# Shaping a helical minibinder against a SUI1 domain

The starting design is a helical minibinder of 70 residues, and the prediction cannot say with any confidence how it sits on its target. That target is a SUI1 domain-containing protein from the flowering plant group Pentapetalae, possibly just one domain of it.

Target sequence: MVDIDSQIPTSYDPFADIKDSLAPGDKGYVHLRVQQRNGKKCLTTVQGLKEDFGYQKILKDLKKEFCCNGNVVNDKVLGKVIQLQGDHRKNVMIFLVKSKIVDKDRIKIHGF

Starting design: PSVEARARRALRRAARVMRRLRAAGLISEDDFSELAFMHDVLDDWLDAGDEYLMENRIPTILEMIRRLEQ

Predicted structure:
Amino acid sequence: MVDIDSQIPTSYDPFADIKDSLAPGDKGYVHLRVQQRNGKKCLTTVQGLKEDFGYQKILKDLKKEFCCNGNVVNDKVLGKVIQLQGDHRKNVMIFLVKSKIVDKDRIKIHGF
Amino acid sequence: PSVEARARRALRRAARVMRRLRAAGLISEDDFSELAFMHDVLDDWLDAGDEYLMENRIPTILEMIRRLEQ
């Protein structure tokens, strides 16, 4: 029998501020943020891309363009989120606009 | 099992898969680098004791391990 763990641990949620600010119908913005890893390391997060986009293709292009590692994370509330090693917020915005994946007026860069 | 125990298990499994597939020549450089990144980030979250971030990362790394072991 497969062990099914239906319980979600109750713990402090470091994404709570982000999730509270993402009201339904919040104009479909793509949000670019920095998340602290450990010490001086950080991650760039890309949240809000449409669910039917080719996330693995976009990730591959971003990793190649910025010479960095990254992956896609499935958040229970936010859905798919692209994570990249380092602070690439501005460069990600430029890439998404130049590639015509997202209009500039639909991108919000946080933490400047 | 606790989130920490599950995270440690996922880290050990990822390390084993990386070693085995690299030695056999059965993993691309891109896949190896991506799994190593997932391993390092999960290790950072484990060290910080951040259960929420560990919970978010464990399914993703296990899914990649499963794909690579096919």

Every structure and every effect on binding here is computed rather than measured, resting on how a structure prediction model judges the interface. Each trial makes a replacement in the parent sequence, meaning the best design so far, and is compared with it.

## Positions along helices 2 and 3

Problem: What does F37->V, in the binder's second helix, do?

Solution: It is disfavored by the calculation. Valine is smaller than phenylalanine and less suited to a helix, but neither design has a reliable placement on the target, so contacts cannot explain the result.

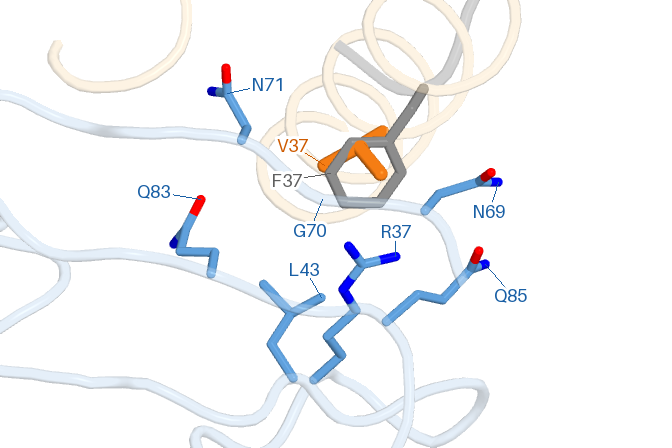
Binder F37->V, with the old side chain in gray, the new one in orange, and target residues including L43, N69 and Q85 in blue. Each close-up shows one of several predicted models, with close polar atoms joined by dashes; a bond that most other predictions lack is treated as absent in the text.

Problem: How does V41->A fare, one turn further along the binder's helix?

Solution: The calculation disfavors it. Alanine suits helices but offers less nonpolar surface. That loss may matter, although the docking is still too uncertain to tie it to a contact.

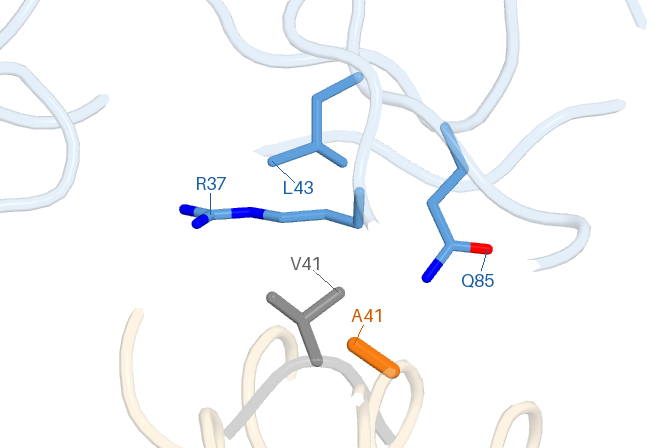
Binder V41->A beside target R37, L43 and Q85.

Problem: What about T60->M in the binder's third helix?

Solution: This too is disfavored. A short polar side chain becomes a long, flexible, nonpolar one, again with no dependable pose to interpret. The starting design remains the parent sequence.

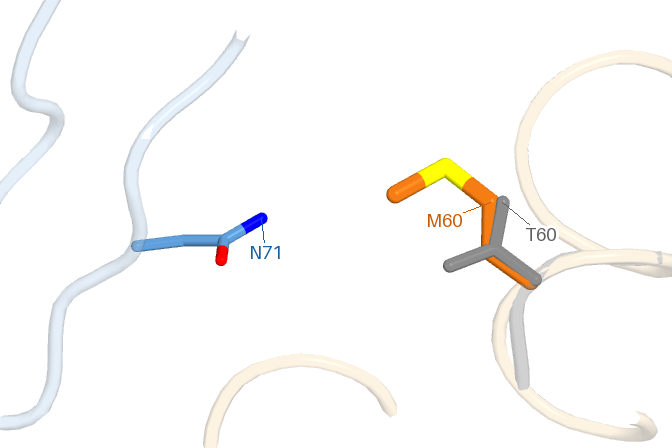
Binder T60->M near target N71, with the old binder laid onto the new pose.

Problem: What follows from R57->H, also in helix 3?

Solution: It is strongly favored by the calculation and joins the parent sequence. The binder now takes a defined position, with its H57 resting against target V73 and Q83 and hydrogen bonding to Q83. A compact, mostly neutral side chain plausibly fits these uncharged strand residues better than a long, positive arginine.

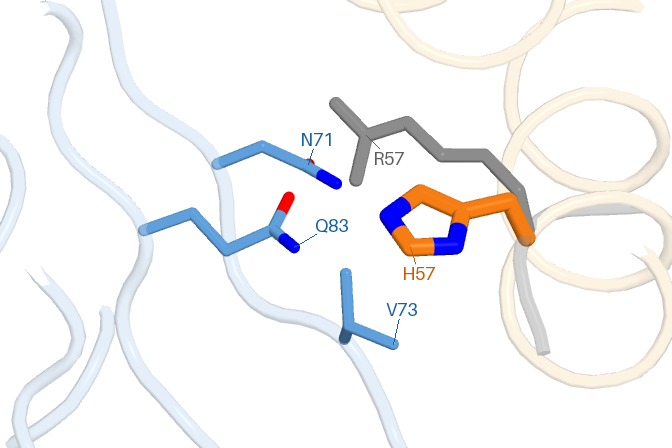
Binder R57->H with target N71, V73 and Q83.

## The binder's aromatic side chains

Problem: How does the calculation judge W45->Y in helix 2?

Solution: The replacement is disfavored. The binder's tryptophan lies against target Q35, R37 and L43, whereas tyrosine offers only a hydrogen bond to Q35. Binder D44 also loses its packing against target N38. The broad indole ring seems to cover this patch in a way that the hydrogen bond cannot make up for.

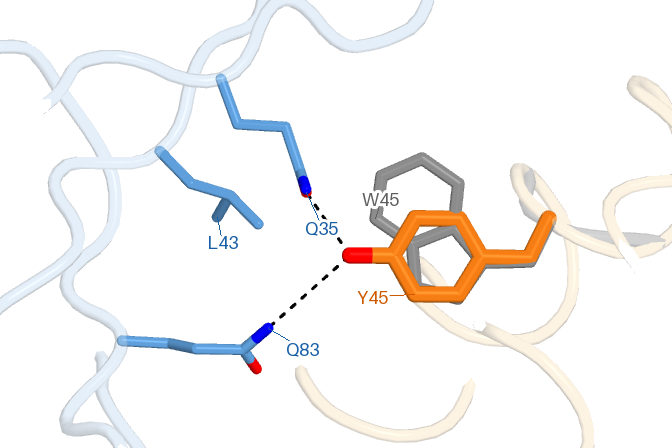
Binder W45->Y near target Q35, L43 and Q83, with the old binder laid onto the new pose.

Problem: What happens with F37->L in the binder?

Solution: The calculation strongly disfavors it. Phenylalanine spans target L43, N69, G70 and Q85, while leucine reaches only N69 and G70. Binder E34 and V41 gain packing against target N71 and R37 respectively, but binder Y52 stops leaning on target D75. Being hydrophobic is apparently not enough here. Glycine leaves the target's backbone exposed, and a flat ring may cover that surface better than a branched chain.

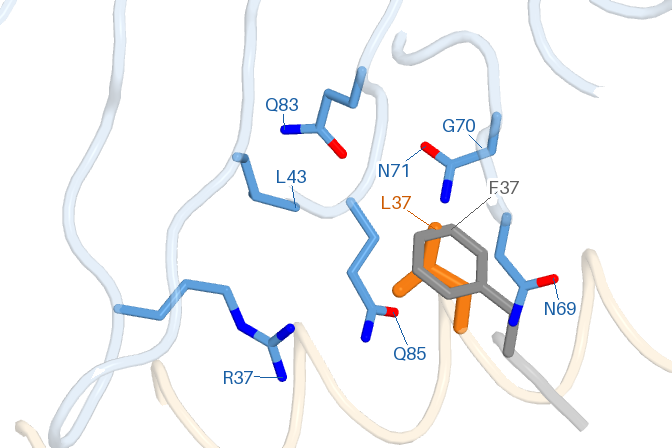
Binder F37->L among target residues including L43, N69, G70 and Q85.

Problem: What is the effect of Y52->D in helix 3?

Solution: It is strongly disfavored. The binder's tyrosine both rests on target D75 and hydrogen bonds to it, while aspartate finds no lasting partner and probably brings charge repulsion. New hydrogen bonds, from binder S33 to target N69 and from the backbone of binder D40 to target R37, do not compensate.

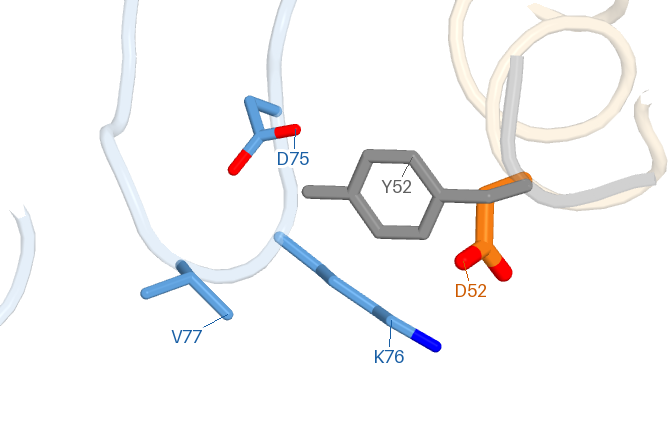
Binder Y52->D beside target D75, K76 and V77.

## The acidic patch on helix 2

Problem: How does the binder respond to D44->P?

Solution: This trial is strongly disfavored by the calculation. Binder D44 forms salt bridges with target R37 and K41 and nestles against target N38. With proline, the complex is no longer confidently predicted. Proline removes the charge and interrupts the helix's backbone hydrogen bonding, and either could contribute.

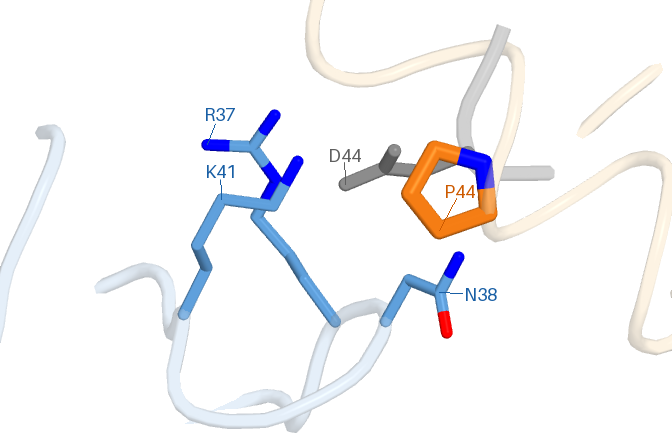
Binder D44->P laid onto the earlier design's pose, near target R37, N38 and K41.

Problem: And D44->K at the same position?

Solution: Lysine is also strongly disfavored, and the binder's placement again becomes uncertain. Lysine is comfortable in helices, so charge is the likelier explanation: a positive side chain now occupies the spot where aspartate pairs with the target's positive R37 and K41.

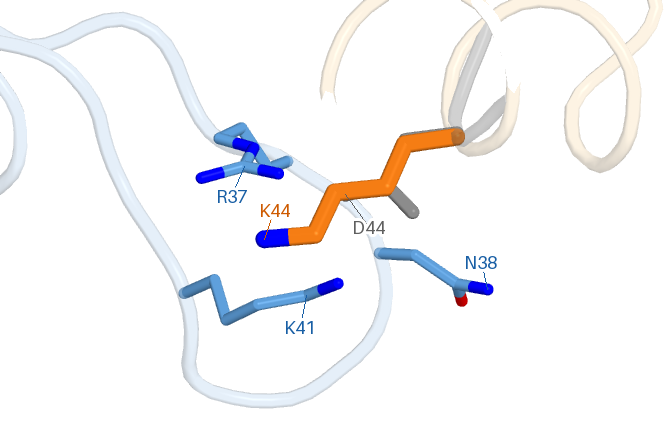
Binder D44->K laid onto the earlier design's pose, near target R37, N38 and K41.

Problem: What does D40->L do, one turn earlier in the binder?

Solution: The calculation strongly disfavors it. In the parent sequence, D40 also makes salt bridges to target R37 and K41, and the leucine variant has no trustworthy pose. A nonpolar side chain is presumably a poor neighbor for these charged groups.

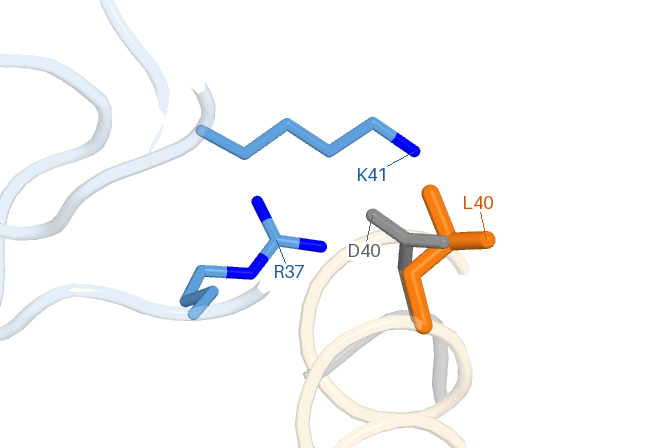
Binder D40->L with target R37 and K41.

Problem: Where does D44->E leave the binder?

Solution: It is disfavored, though less than proline or lysine. Glutamate keeps the salt bridge to target R37, packs against target R37 and N38, and hydrogen bonds to the latter's backbone. However, the bridge to target K41 disappears, and binder W45 loses its packing on target R37. The charge fits, but aspartate's shorter reach appears to fit better, and D44 stays.

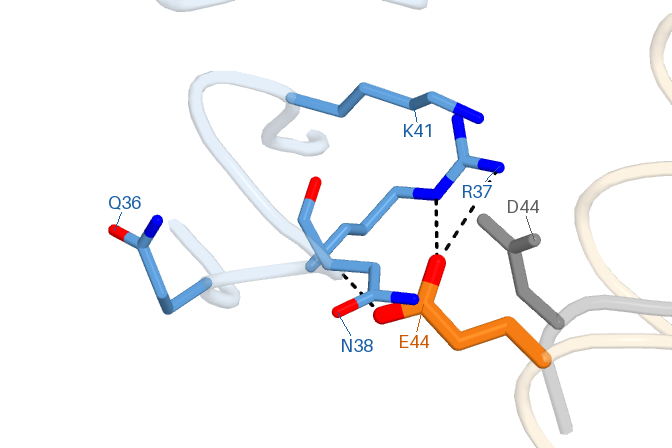
Binder D44->E with target Q36, R37, N38 and K41.

## Binder positions 52 and 37

Problem: What comes of Y52->K in helix 3?

Solution: It is disfavored by the calculation. Lysine makes a salt bridge with target D75 in place of tyrosine's packing and hydrogen bond, and binder M38 loses its packing against target N71. The penalty is milder than with aspartate, as expected beside an acidic loop residue. Still, opposite charge alone seems worth less than a ring carrying a hydroxyl.

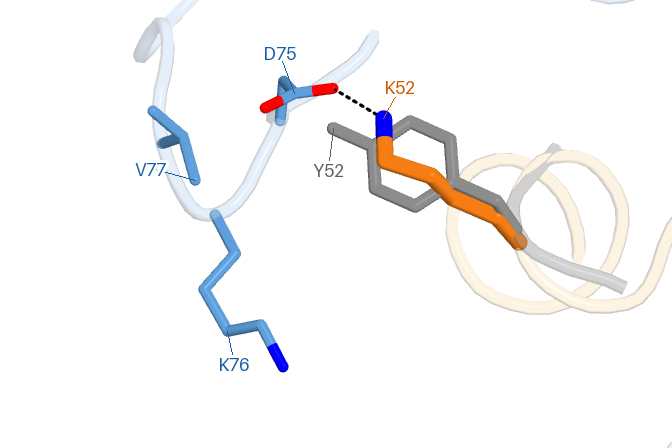
Binder Y52->K beside target D75, K76 and V77.

Problem: How does F37->M compare with the parent sequence?

Solution: The calculation disfavors it, though less than leucine. Methionine keeps target N69, G70 and Q85 and adds Q83, but misses L43. Binder V41 gains contact with target R37, while binder E34 loses its salt bridge to target K63 and binder Y52 its packing on target D75. A flexible chain may imitate the ring's reach only in part.

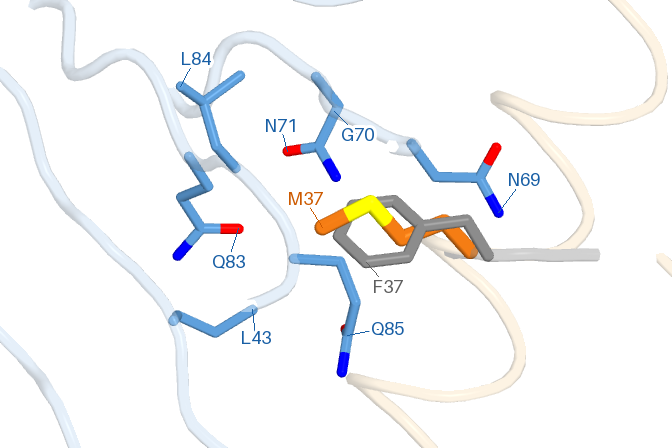
Binder F37->M among target residues including L43, G70, Q83 and Q85.

Problem: What does the calculation make of F37->N in the binder?

Solution: It is strongly disfavored. Where phenylalanine stretches from target L43 to Q85, asparagine leaves the binder without a credible docking position. A small amide likely cannot supply the packing surface this site needs, so the parent sequence still carries only R57->H.

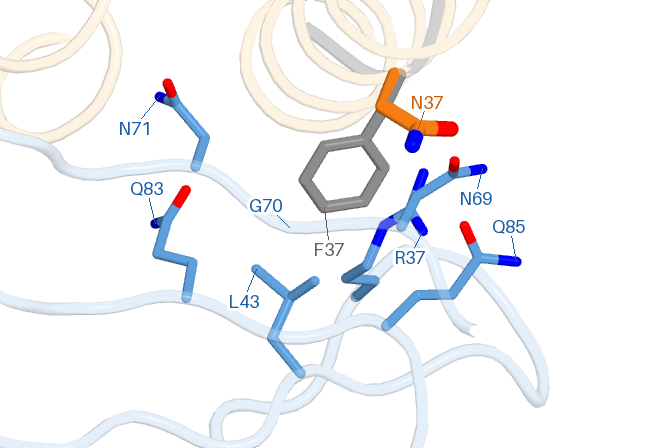
Binder F37->N laid onto the earlier design's pose, near target L43, N69, G70 and Q85.

## The middle of the interface

Problem: What is the result of M38->N in the binder's second helix?

Solution: It is favored by the calculation and is carried forward. Methionine simply rests against target N71, whereas the binder's new asparagine hydrogen bonds to it, suggesting that this polar strand residue prefers a polar partner.

The surroundings shift too. Binder S33 gains a hydrogen bond to target N69, binder E34 packs against that same residue, and binder T60 meets target N71. Meanwhile, binder H57 gives up its packing on target V73 and its hydrogen bond to target Q83.

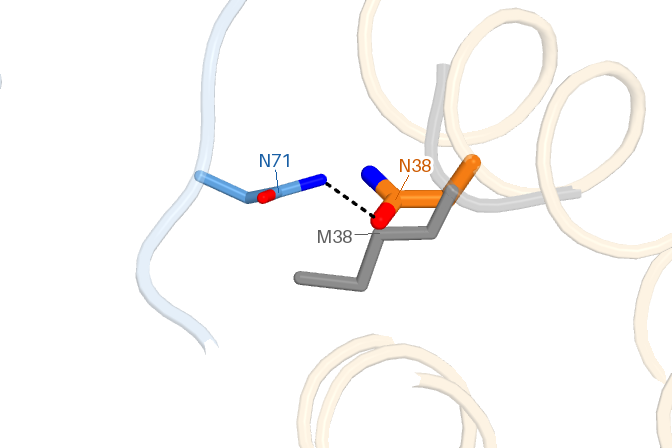
Binder M38->N beside target N71.

Problem: How does H57->Q fare in this new parent sequence?

Solution: The calculation favors it, and it is kept. By now the binder's histidine only grazes target N71, V73 and Q83. Glutamine restores the hydrogen bond to Q83, perhaps because its flexible amide can adjust where a rigid ring cannot.

Binder V41 and N56 also gain packing against target R37 and V73 respectively. Binder D40 loses its salt bridges to target R37 and K41, so those pairings seem dispensable in this setting, despite the earlier result with leucine.

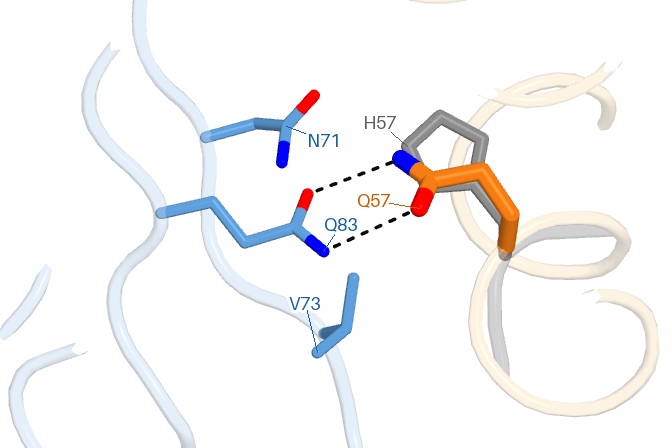
Binder H57->Q with target N71, V73 and Q83.

Problem: With N38 and Q57 in the binder, what does F37->N do?

Solution: Once more it is strongly disfavored, and the parent sequence is unchanged. Phenylalanine still covers target L43, N69, G70 and Q85, and with asparagine the predicted arrangement becomes unreliable. The new hydrogen bonds nearby apparently cannot stand in for the ring.

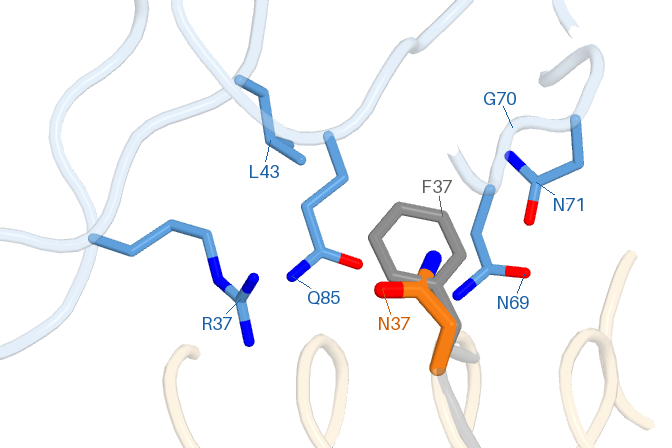
Binder F37->N laid onto the earlier design's pose, near target L43, N69, G70 and Q85.

## What this target wants from a binder

The best design overall carries M38->N/R57->Q. It is strongly favored over the start by the calculation, and its interface is confidently predicted.

Final design: PSVEARARRALRRAARVMRRLRAAGLISEDDFSELAFNHDVLDDWLDAGDEYLMENQIPTILEMIRRLEQ

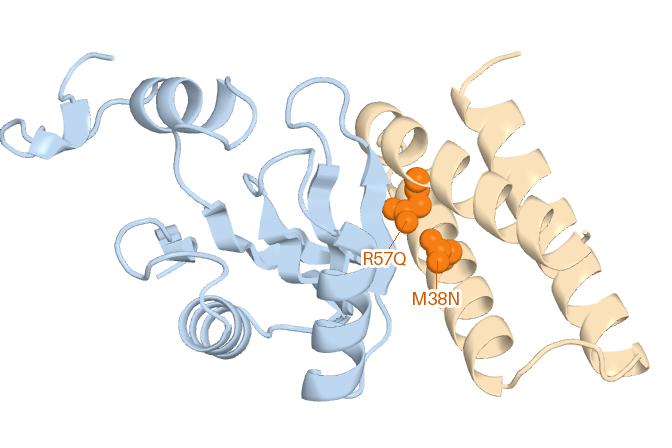
The whole final complex, with the target in pale blue, the binder in pale orange and the side chains from M38->N/R57->Q as orange spheres.

The predictions favor large aromatic side chains on helix 2, laid across the target's strands. Binder F37 covers target L43, N69, G70 and Q85, while binder W45 covers target Q35, R37 and L43. Between them, binder V41 adds packing against target R37 and L43.

Beside this patch, they favor a short acidic side chain, binder D44, facing target R37 and K41. Binder D40 is preferred over leucine, although its salt bridges are absent from the final model. Binder E34 pairs with target K63 and hydrogen bonds to the backbone of target G70, but no trial tests it.

Neutral hydrogen bonding groups suit the remaining surface: asparagine at binder position 38 for target N71, glutamine at 57 for target Q83, and tyrosine at 52 for target D75. Binder T60 fits the same pattern, touching target N71 and hydrogen bonding to the backbone of target V72.

For predicted binding, the things to avoid in the binder are shrinking or removing the aromatic rings, trimming V41, and placing proline or a positive charge at 44, a negative charge at 52, arginine at 57 or methionine at 60.